Substitutions in a minibinder directed at a TumE family protein

The target is a toxin-antitoxin system TumE family protein from Bacillales, or possibly one domain of it.

Target sequence: MDVREGDSTSRASTMYAQRKTLLLVDGSKLFVHERLEKNRIDFYQYDWVTANDKSILKFHSEPHEDVDYQTATEPHHIHPPEAAKLTNKDRLANRYHQDLFSIIEFIRLHILAKSVT

Starting minibinder: HRLSKREVRYVRRYIERVVSAYLNAEGEGEYDPDLGRYLTPAEEAERFFAVMFEVINVSDQVIEIYEEVFKAQVAAAAQ

Computed backbone of the complex, before any changes:
Amino acid sequence: MDVREGDSTSRASTMYAQRKTLLLVDGSKLFVHERLEKNRIDFYQYDWVTANDKSILKFHSEPHEDVDYQTATEPHHIHPPEAAKLTNKDRLANRYHQDLFSIIEFIRLHILAKSVT
Amino acid sequence: HRLSKREVRYVRRYIERVVSAYLNAEGEGEYDPDLGRYLTPAEEAERFFAVMFEVINVSDQVIEIYEEVFKAQVAAAAQ
């Protein structure tokens, strides 16, 4: 796993915002954007993508005013890929995966599931 | 190949934390217009794991761990 400066927008980190790209051992990437305020994550976007930038899962904390786009965990939500959508809604409630550590836990499960031979 | 004992412990603990987060959530669950009702906490957990299993290749052993944990925690929540 390698760490590169900048998230999916290619903007670099600042004093108040972490922006990194994690290059994972399976060739996938995790774009990380976090902003801290008062020792808490004020805002996050964790975008897990293929080597070709095709979305696998996205974990966002952006609020939506339109009720049709809100989840039960507003402002937290998950964007599944098109093939995995279970309803007409584009988003799932997110009750656990709200920090980088929990996203890394999830990706480690994926890596463990890749049995060799 | 089978997960090591340490790997099984990791997977089980991770799944326990995720399932617990969904089952212990307060307030109304997600509304499902196709069902015409709000999802139960268990149904929300099932939907997350269905998406997870669709997007990652998990071994049958991981699926078995998930089913075992989910059944136990749902039963505990029902008492």

All structures and binding effects here are model predictions, and experiments might show something different.

1. The first step changes binder arginine 17 to glutamate and valine 55 to aspartate, and computed binding holds level. In the first helix, Glu17 keeps the hydrogen bond to target Tyr96 but replaces a salt bridge to target Glu105 with a pairing of like charges. In the second helix, Asp55 gives up valine's nonpolar contacts with target Ile56, Leu57 and Pro81. Both changes look unfavorable, so the contacts do not explain the tie. The starting design remains the current lead.

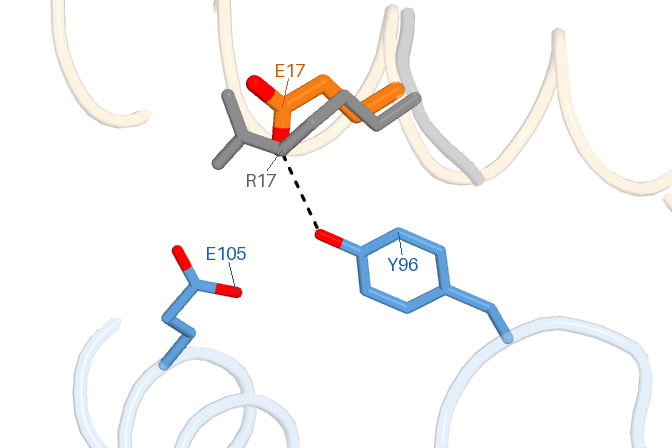
Arginine 17 to glutamate near target Tyr96 and Glu105, with the old side chain gray, the new one orange and target residues blue. The close-ups each come from a single predicted structure, whose polar contacts are dashed; a bond that most other predictions lack is treated as absent in the text.

2. With binder tyrosine 10 to histidine and glutamate 28 to proline, computed binding goes up, and both are carried forward. Tyr10, in the first helix, lay against target Arg108 and Leu112 and hydrogen-bonded to the backbone of Glu105, whereas histidine only grazes Arg108. Loop position 28 stays at the fringe of target Ala72 and Arg95. Proline may stiffen that loop, but neither substitution can be credited separately.

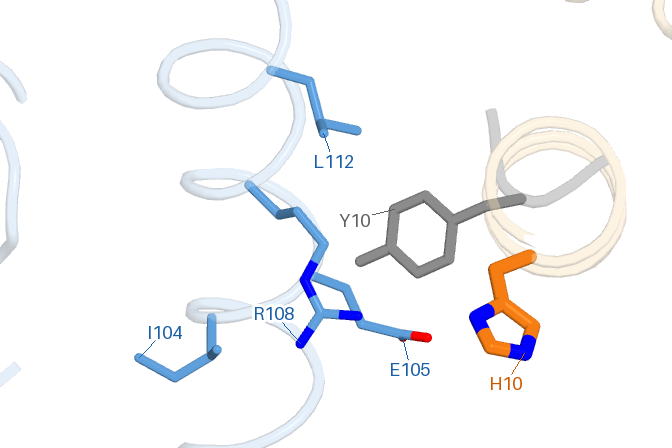
Tyrosine 10 to histidine, with target Glu105, Arg108 and Leu112.

3. Changing binder phenylalanine 48 to histidine, in the second helix, raises computed binding and gives a new current lead. Phenylalanine rested against target Ile78 and His97, which the smaller histidine only skims. Meanwhile binder Met52 gains contact with target Phe59 and Ile78, and binder Ile56 with target Leu109. A smaller ring may let these nonpolar neighbors settle more closely.

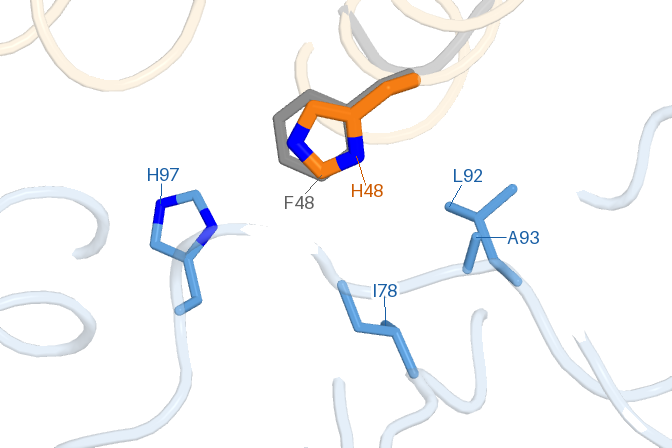
Phenylalanine 48 to histidine, with target Ile78, Ala93 and His97.

4. Binder leucine 3 to isoleucine leaves computed binding essentially unchanged and is not adopted. Leucine, in the N-terminal loop, leans on target Leu112, while its isomer finds no lasting partner. That contact appears to contribute little at this stage.

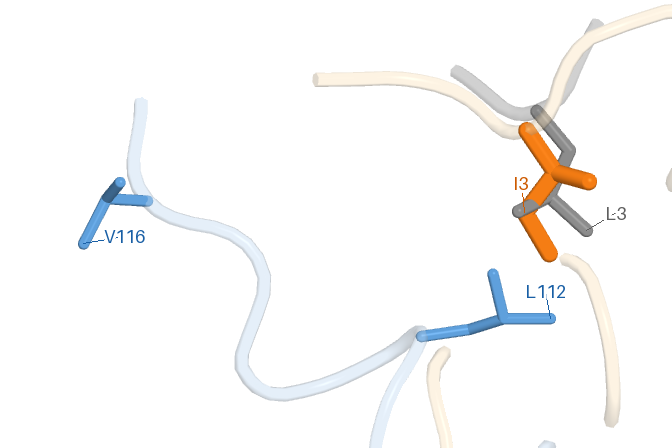
Leucine 3 to isoleucine, with target Leu112 and Val116.

5. Computed binding goes down when binder glutamate 30 to serine is paired with valine 55 to phenylalanine, so the current lead stands. Serine keeps the loop's hydrogen bond to the backbone of target Ala72 but loses the salt bridge to Lys89. Phe55 retains target Pro81 while shifting from Ile56 and Leu57 to Ala83 and Ala84, and binder Ile56 and Val62 leave target Leu109. The ring may be too bulky, though its effect is not isolated.

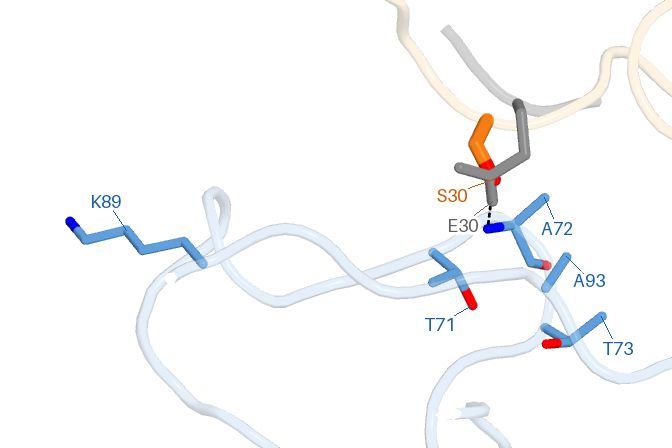
Glutamate 30 to serine, with target Thr71, Ala72 and Lys89.

6. Binder glutamate 30 to aspartate makes no appreciable difference to computed binding, and glutamate stays. Like serine, the shorter acid keeps target Thr71 and the hydrogen bond to the Ala72 backbone, while losing Ala93 and the Lys89 salt bridge. That bridge therefore seems dispensable, which casts more suspicion on Phe55 in step 5.

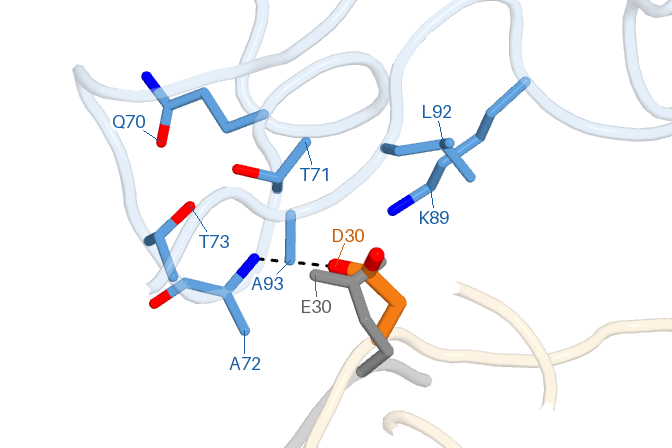
Glutamate 30 to aspartate, with target Thr71, Ala72, Lys89 and Ala93.

7. This step combines binder glutamate 30 to aspartate with phenylalanine 53 to arginine, and computed binding falls sharply. Asp30 behaves as it did alone, which implicates the arginine. Phe53, in the second helix, only brushed target Leu109, and Arg53 makes no persistent contact, yet binder Met52 loses target Phe59 and binder Ile56 loses Leu109. The phenylalanine may support the binder's own fold in a way that a charged side chain cannot. The pair is discarded.

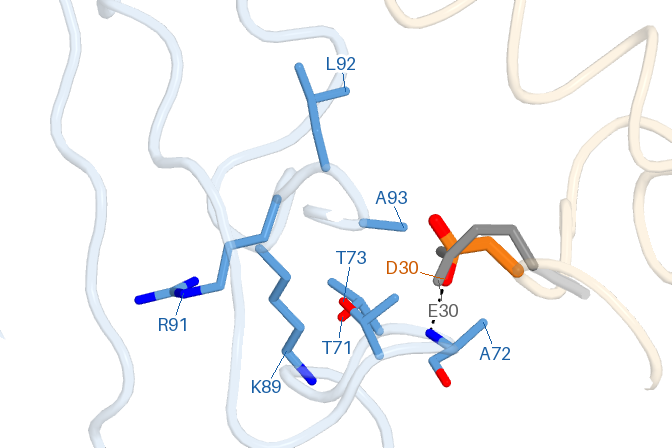
Glutamate 30 to aspartate, with target Thr71, Ala72, Lys89 and Arg91.

8. Binder histidine 1 to tyrosine and tyrosine 14 to valine together produce a large drop in computed binding and are rejected. Position 1 is peripheral before and after. Tyr14, however, reached from the first helix to target Tyr96, Glu105, Phe106 and Leu109 and hydrogen-bonded to His97. Valine, short and lacking a hydroxyl, keeps only Glu105 and Leu109, making this the likelier cause of the decline.

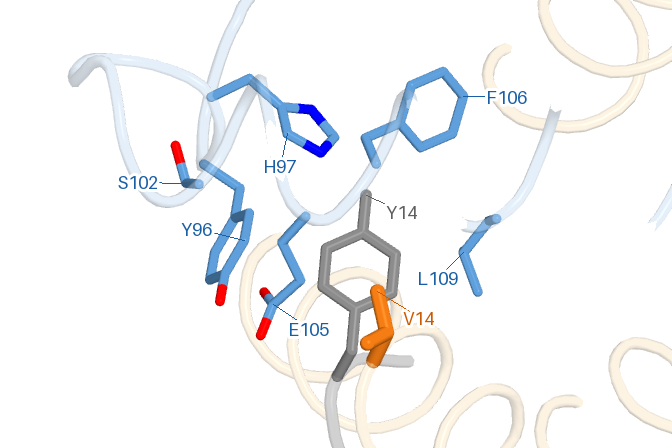
Tyrosine 14 to valine, with target Tyr96, His97, Glu105, Phe106 and Leu109.

9. Substituting binder histidine 10 to tryptophan and serine 59 to proline sends computed binding up, and this design becomes the current lead. Where histidine had no stable partner, the broad indole ring covers Glu105, Arg108, Leu109 and Leu112 on a target helix. In the loop after the binder's second helix, serine scarcely reached target Ala113, but proline sits against both Ala113 and Val116. The backbone of binder His1 also gains hydrogen bonding to target Thr117. Both substitutions plausibly bury more nonpolar surface, although this step cannot apportion the gain.

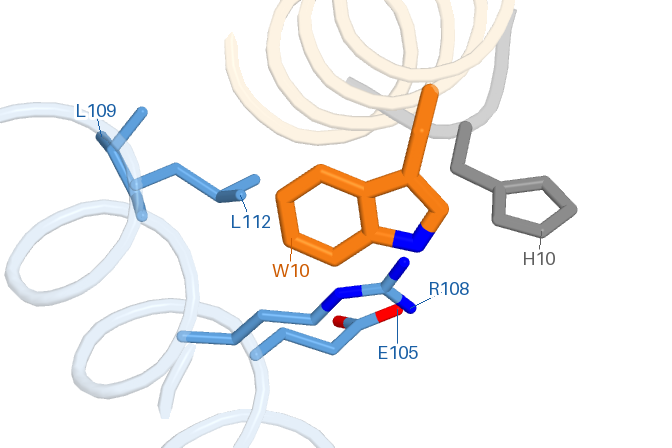
Histidine 10 to tryptophan, with target Glu105, Arg108, Leu109 and Leu112.

10. Binder tryptophan 10 to asparagine, made with valine 51 to tyrosine, lowers computed binding, and neither is kept. The small polar asparagine loses all of tryptophan's contacts, and binder His1 detaches from target Thr117. In the second helix, Tyr51 retains target Pro80 and Leu92 but trades Leu86 for Ala84. Uncovering the target helix is a plausible cause, though the tyrosine may contribute.

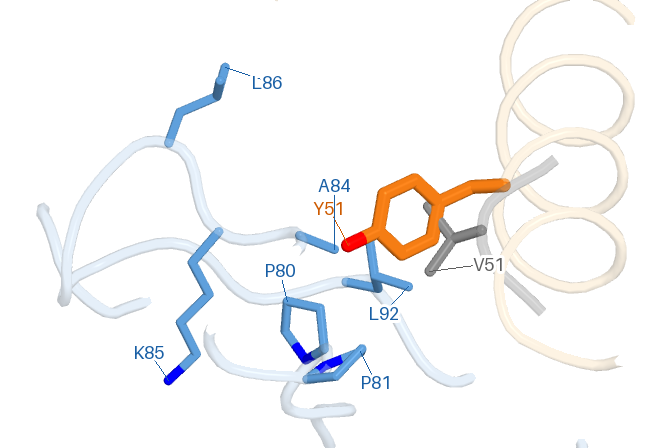
Valine 51 to tyrosine, with target Pro80, Ala84, Leu86 and Leu92.

11. For binder tryptophan 10 to arginine with valine 11 to tryptophan, computed binding goes down, leaving the current lead in place. Arg10 contacts only target Leu109, and its charge may be poorly suited to a site beside target Arg108. Trp11 reaches just the Leu109 that valine already touched, so moving the indole one position along the helix does not recover its former coverage.

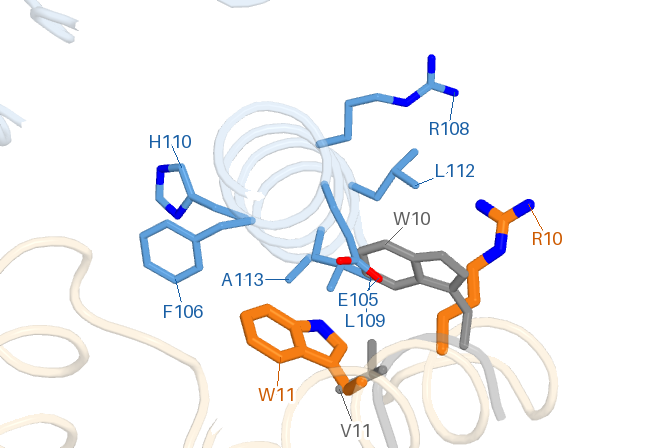
Tryptophan 10 to arginine and valine 11 to tryptophan, with target Glu105, Arg108, Leu109 and Leu112.

12. Computed binding declines with binder proline 28 to valine and glutamate 44 to glutamine, and the pair is set aside. Position 28 remains marginal to target Ala72 and Arg95. Glu44, in the second helix, formed a salt bridge with Arg95 that neutral glutamine cannot make. Either the lost charge or a more flexible loop could be responsible.

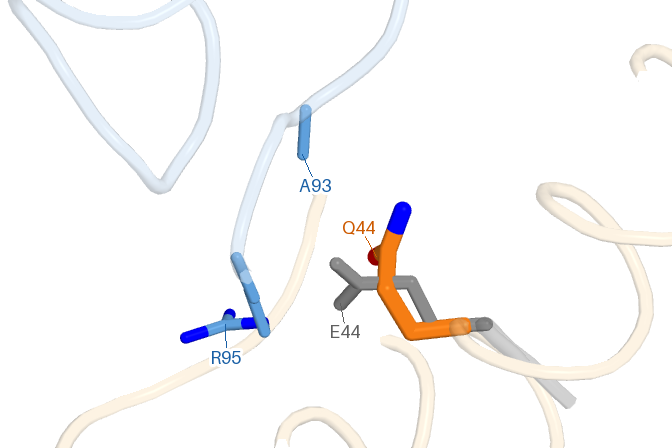
Glutamate 44 to glutamine, with target Ala93 and Arg95.

13. Next come binder glycine 29 to methionine and glutamate 44 to tryptophan, which reduce computed binding and are not retained. Trp44 lies against target Ala93 and Arg95 but forfeits the salt bridge. Met29 loses glycine's faint contact with target Ala72 and Arg95, and neighboring binder Glu30 lets go of Thr71 and Ala72. The loop may need glycine's backbone freedom, though the two effects cannot be separated.

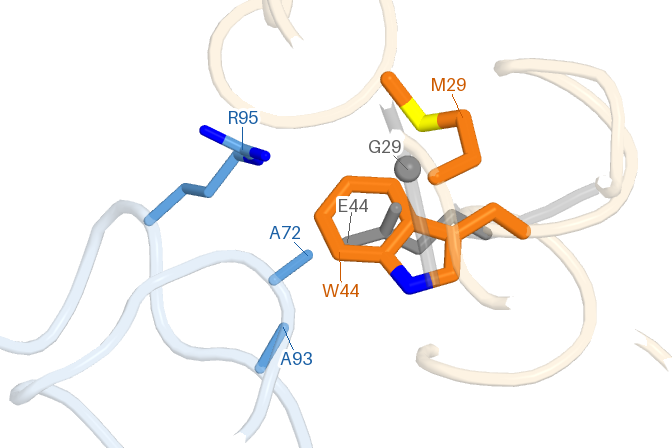
Glutamate 44 to tryptophan and glycine 29 to methionine, with target Ala72, Ala93 and Arg95.

14. On its own, binder proline 59 to aspartate brings computed binding down, so proline stays. Aspartate makes only glancing contact with target Ala113 and Val116, and the hydrogen bonding between binder His1 and target Thr117 disappears. This nonpolar patch seems to suit a compact, rigid ring better than a carboxylate.

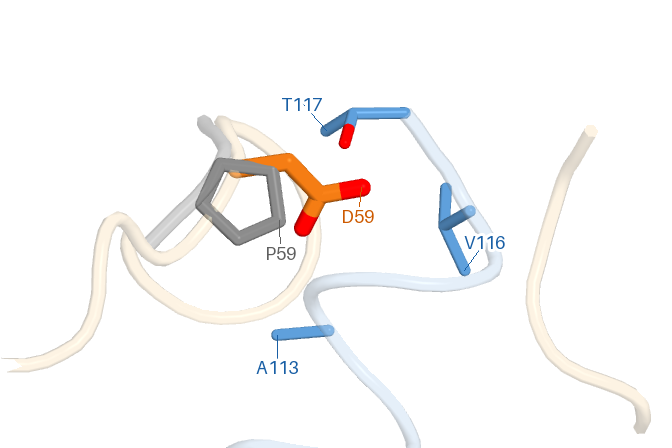
Proline 59 to aspartate, with target Ala113, Val116 and Thr117.

15. When binder leucine 3 to tyrosine accompanies proline 59 to glutamine, computed binding goes down and the current lead is unchanged. Tyr3 contacts target Leu112 and Val116, as leucine did. Gln59 keeps Val116 but loses Ala113, and binder His1 again releases target Thr117. The resemblance to step 14 suggests that removing proline is the main cost.

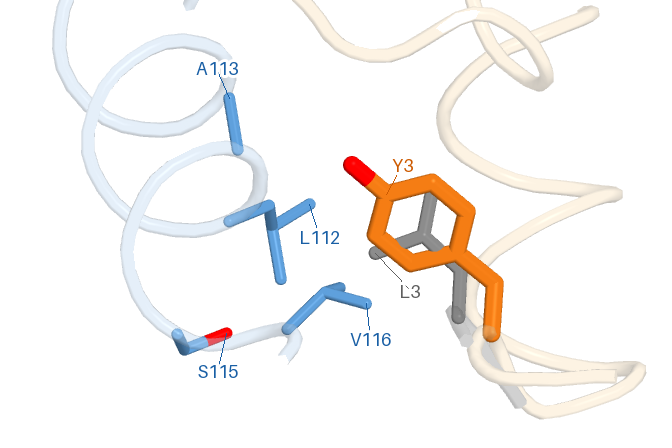
Leucine 3 to tyrosine, with target Leu112, Ala113 and Val116.

16. A single substitution, binder valine 11 to phenylalanine, cuts computed binding steeply and is dropped. The ring adds target Leu112 to valine's contact with Leu109, but binder Leu3 and Glu7 both lose their hold on Leu112. An aromatic side chain here probably crowds the first helix against the target, which would also fit the result with tryptophan in step 11.

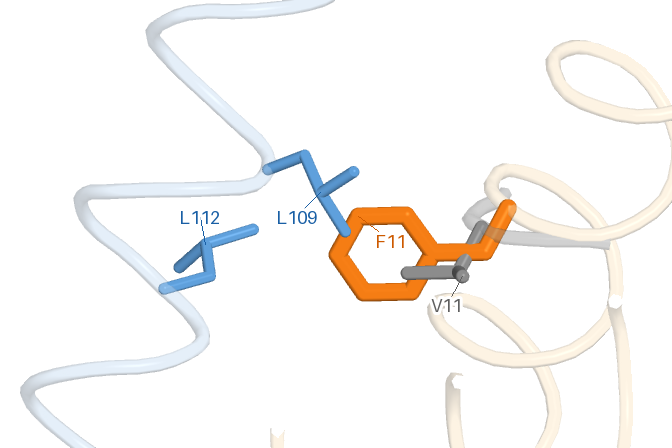
Valine 11 to phenylalanine, with target Leu109 and Leu112.

17. Binder tryptophan 10 to tyrosine and tyrosine 22 to aspartate take computed binding far below that of the current lead, which is retained. Tyr10 hydrogen-bonds to the backbone of target Glu105 and touches Arg108, but leaves Leu109 and Leu112. Tyr22, late in the first helix, lay along target Arg95 and hydrogen-bonded to the backbones of Ala93 and Arg95. Aspartate hardly reaches that arginine despite its complementary charge. Weakening both ends of the helix may explain the size of the loss.

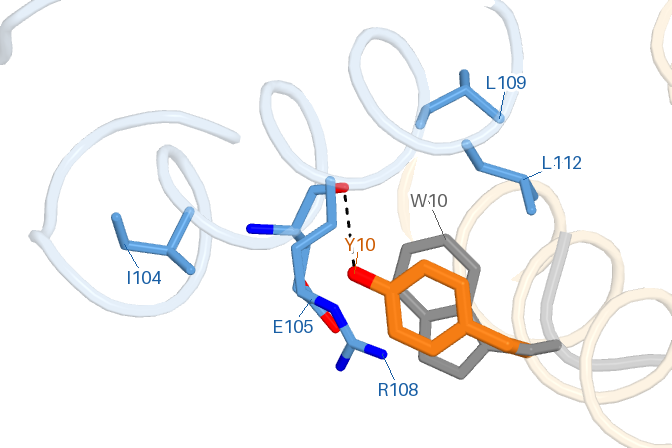
Tryptophan 10 to tyrosine, with target Glu105, Arg108, Leu109 and Leu112.

18. After binder glutamate 30 to asparagine, computed binding is about the same, and glutamate is kept. The amide preserves the hydrogen bond to the backbone of target Ala72 and adds one to that of Arg91, while the Lys89 salt bridge is lost. Binder Glu44 also loses its bridge to target Arg95 without a net penalty, a caution against blaming that bridge alone in steps 12 and 13.

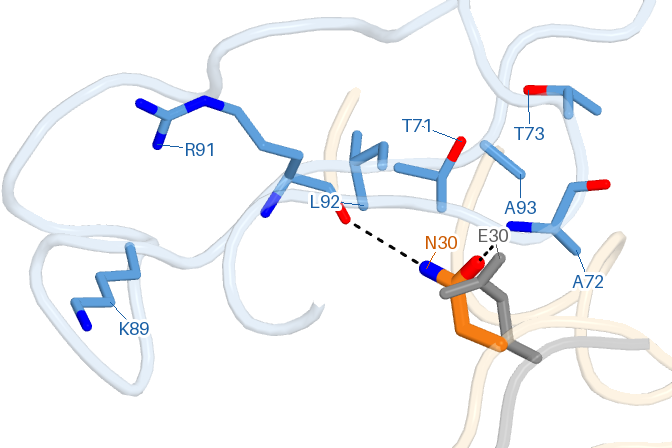
Glutamate 30 to asparagine, with target Ala72, Lys89 and Arg91.

The best design overall comes from step 9 and differs from the start by binder Trp10, Pro28, His48 and Pro59. Its computed binding is far higher than the starting design's, and its interface is predicted with confidence.

Final minibinder: HRLSKREVRWVRRYIERVVSAYLNAEGPGEYDPDLGRYLTPAEEAERHFAVMFEVINVPDQVIEIYEEVFKAQVAAAAQ

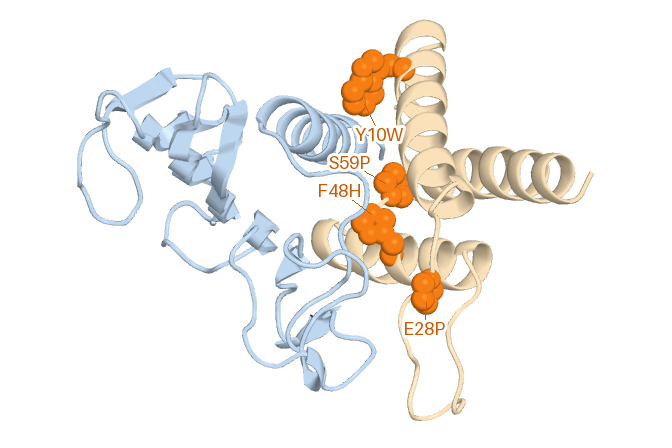
The final complex, with the target pale blue, the binder pale orange and side chains that differ from the start as orange spheres.

The predictions favor a binder that covers the target helix around Leu109 and Leu112 with well-fitted nonpolar side chains: tryptophan at binder position 10, a small valine at 11 and proline at 59 against target Ala113 and Val116. They also favor keeping binder Tyr14 and Tyr22, whose rings and hydroxyls engage the target loop from Ala93 to His97. In the second helix, histidine is preferred to phenylalanine at 48, alongside binder Val51, Met52, Val55 and Ile56, which supply much of the nonpolar contact. Binder position 30 accepts glutamate, aspartate or asparagine, each hydrogen-bonding to the backbone of target Ala72.

The clearest things to avoid are phenylalanine at binder position 11, aspartate at 59 and arginine at 53. Evidence from paired substitutions argues more tentatively against shortening Tyr14 or Tyr22, placing aromatic rings at 51 or 55, and replacing Pro28, Gly29 or Glu44. Across these models, shape and nonpolar fit appear to matter more than any single salt bridge.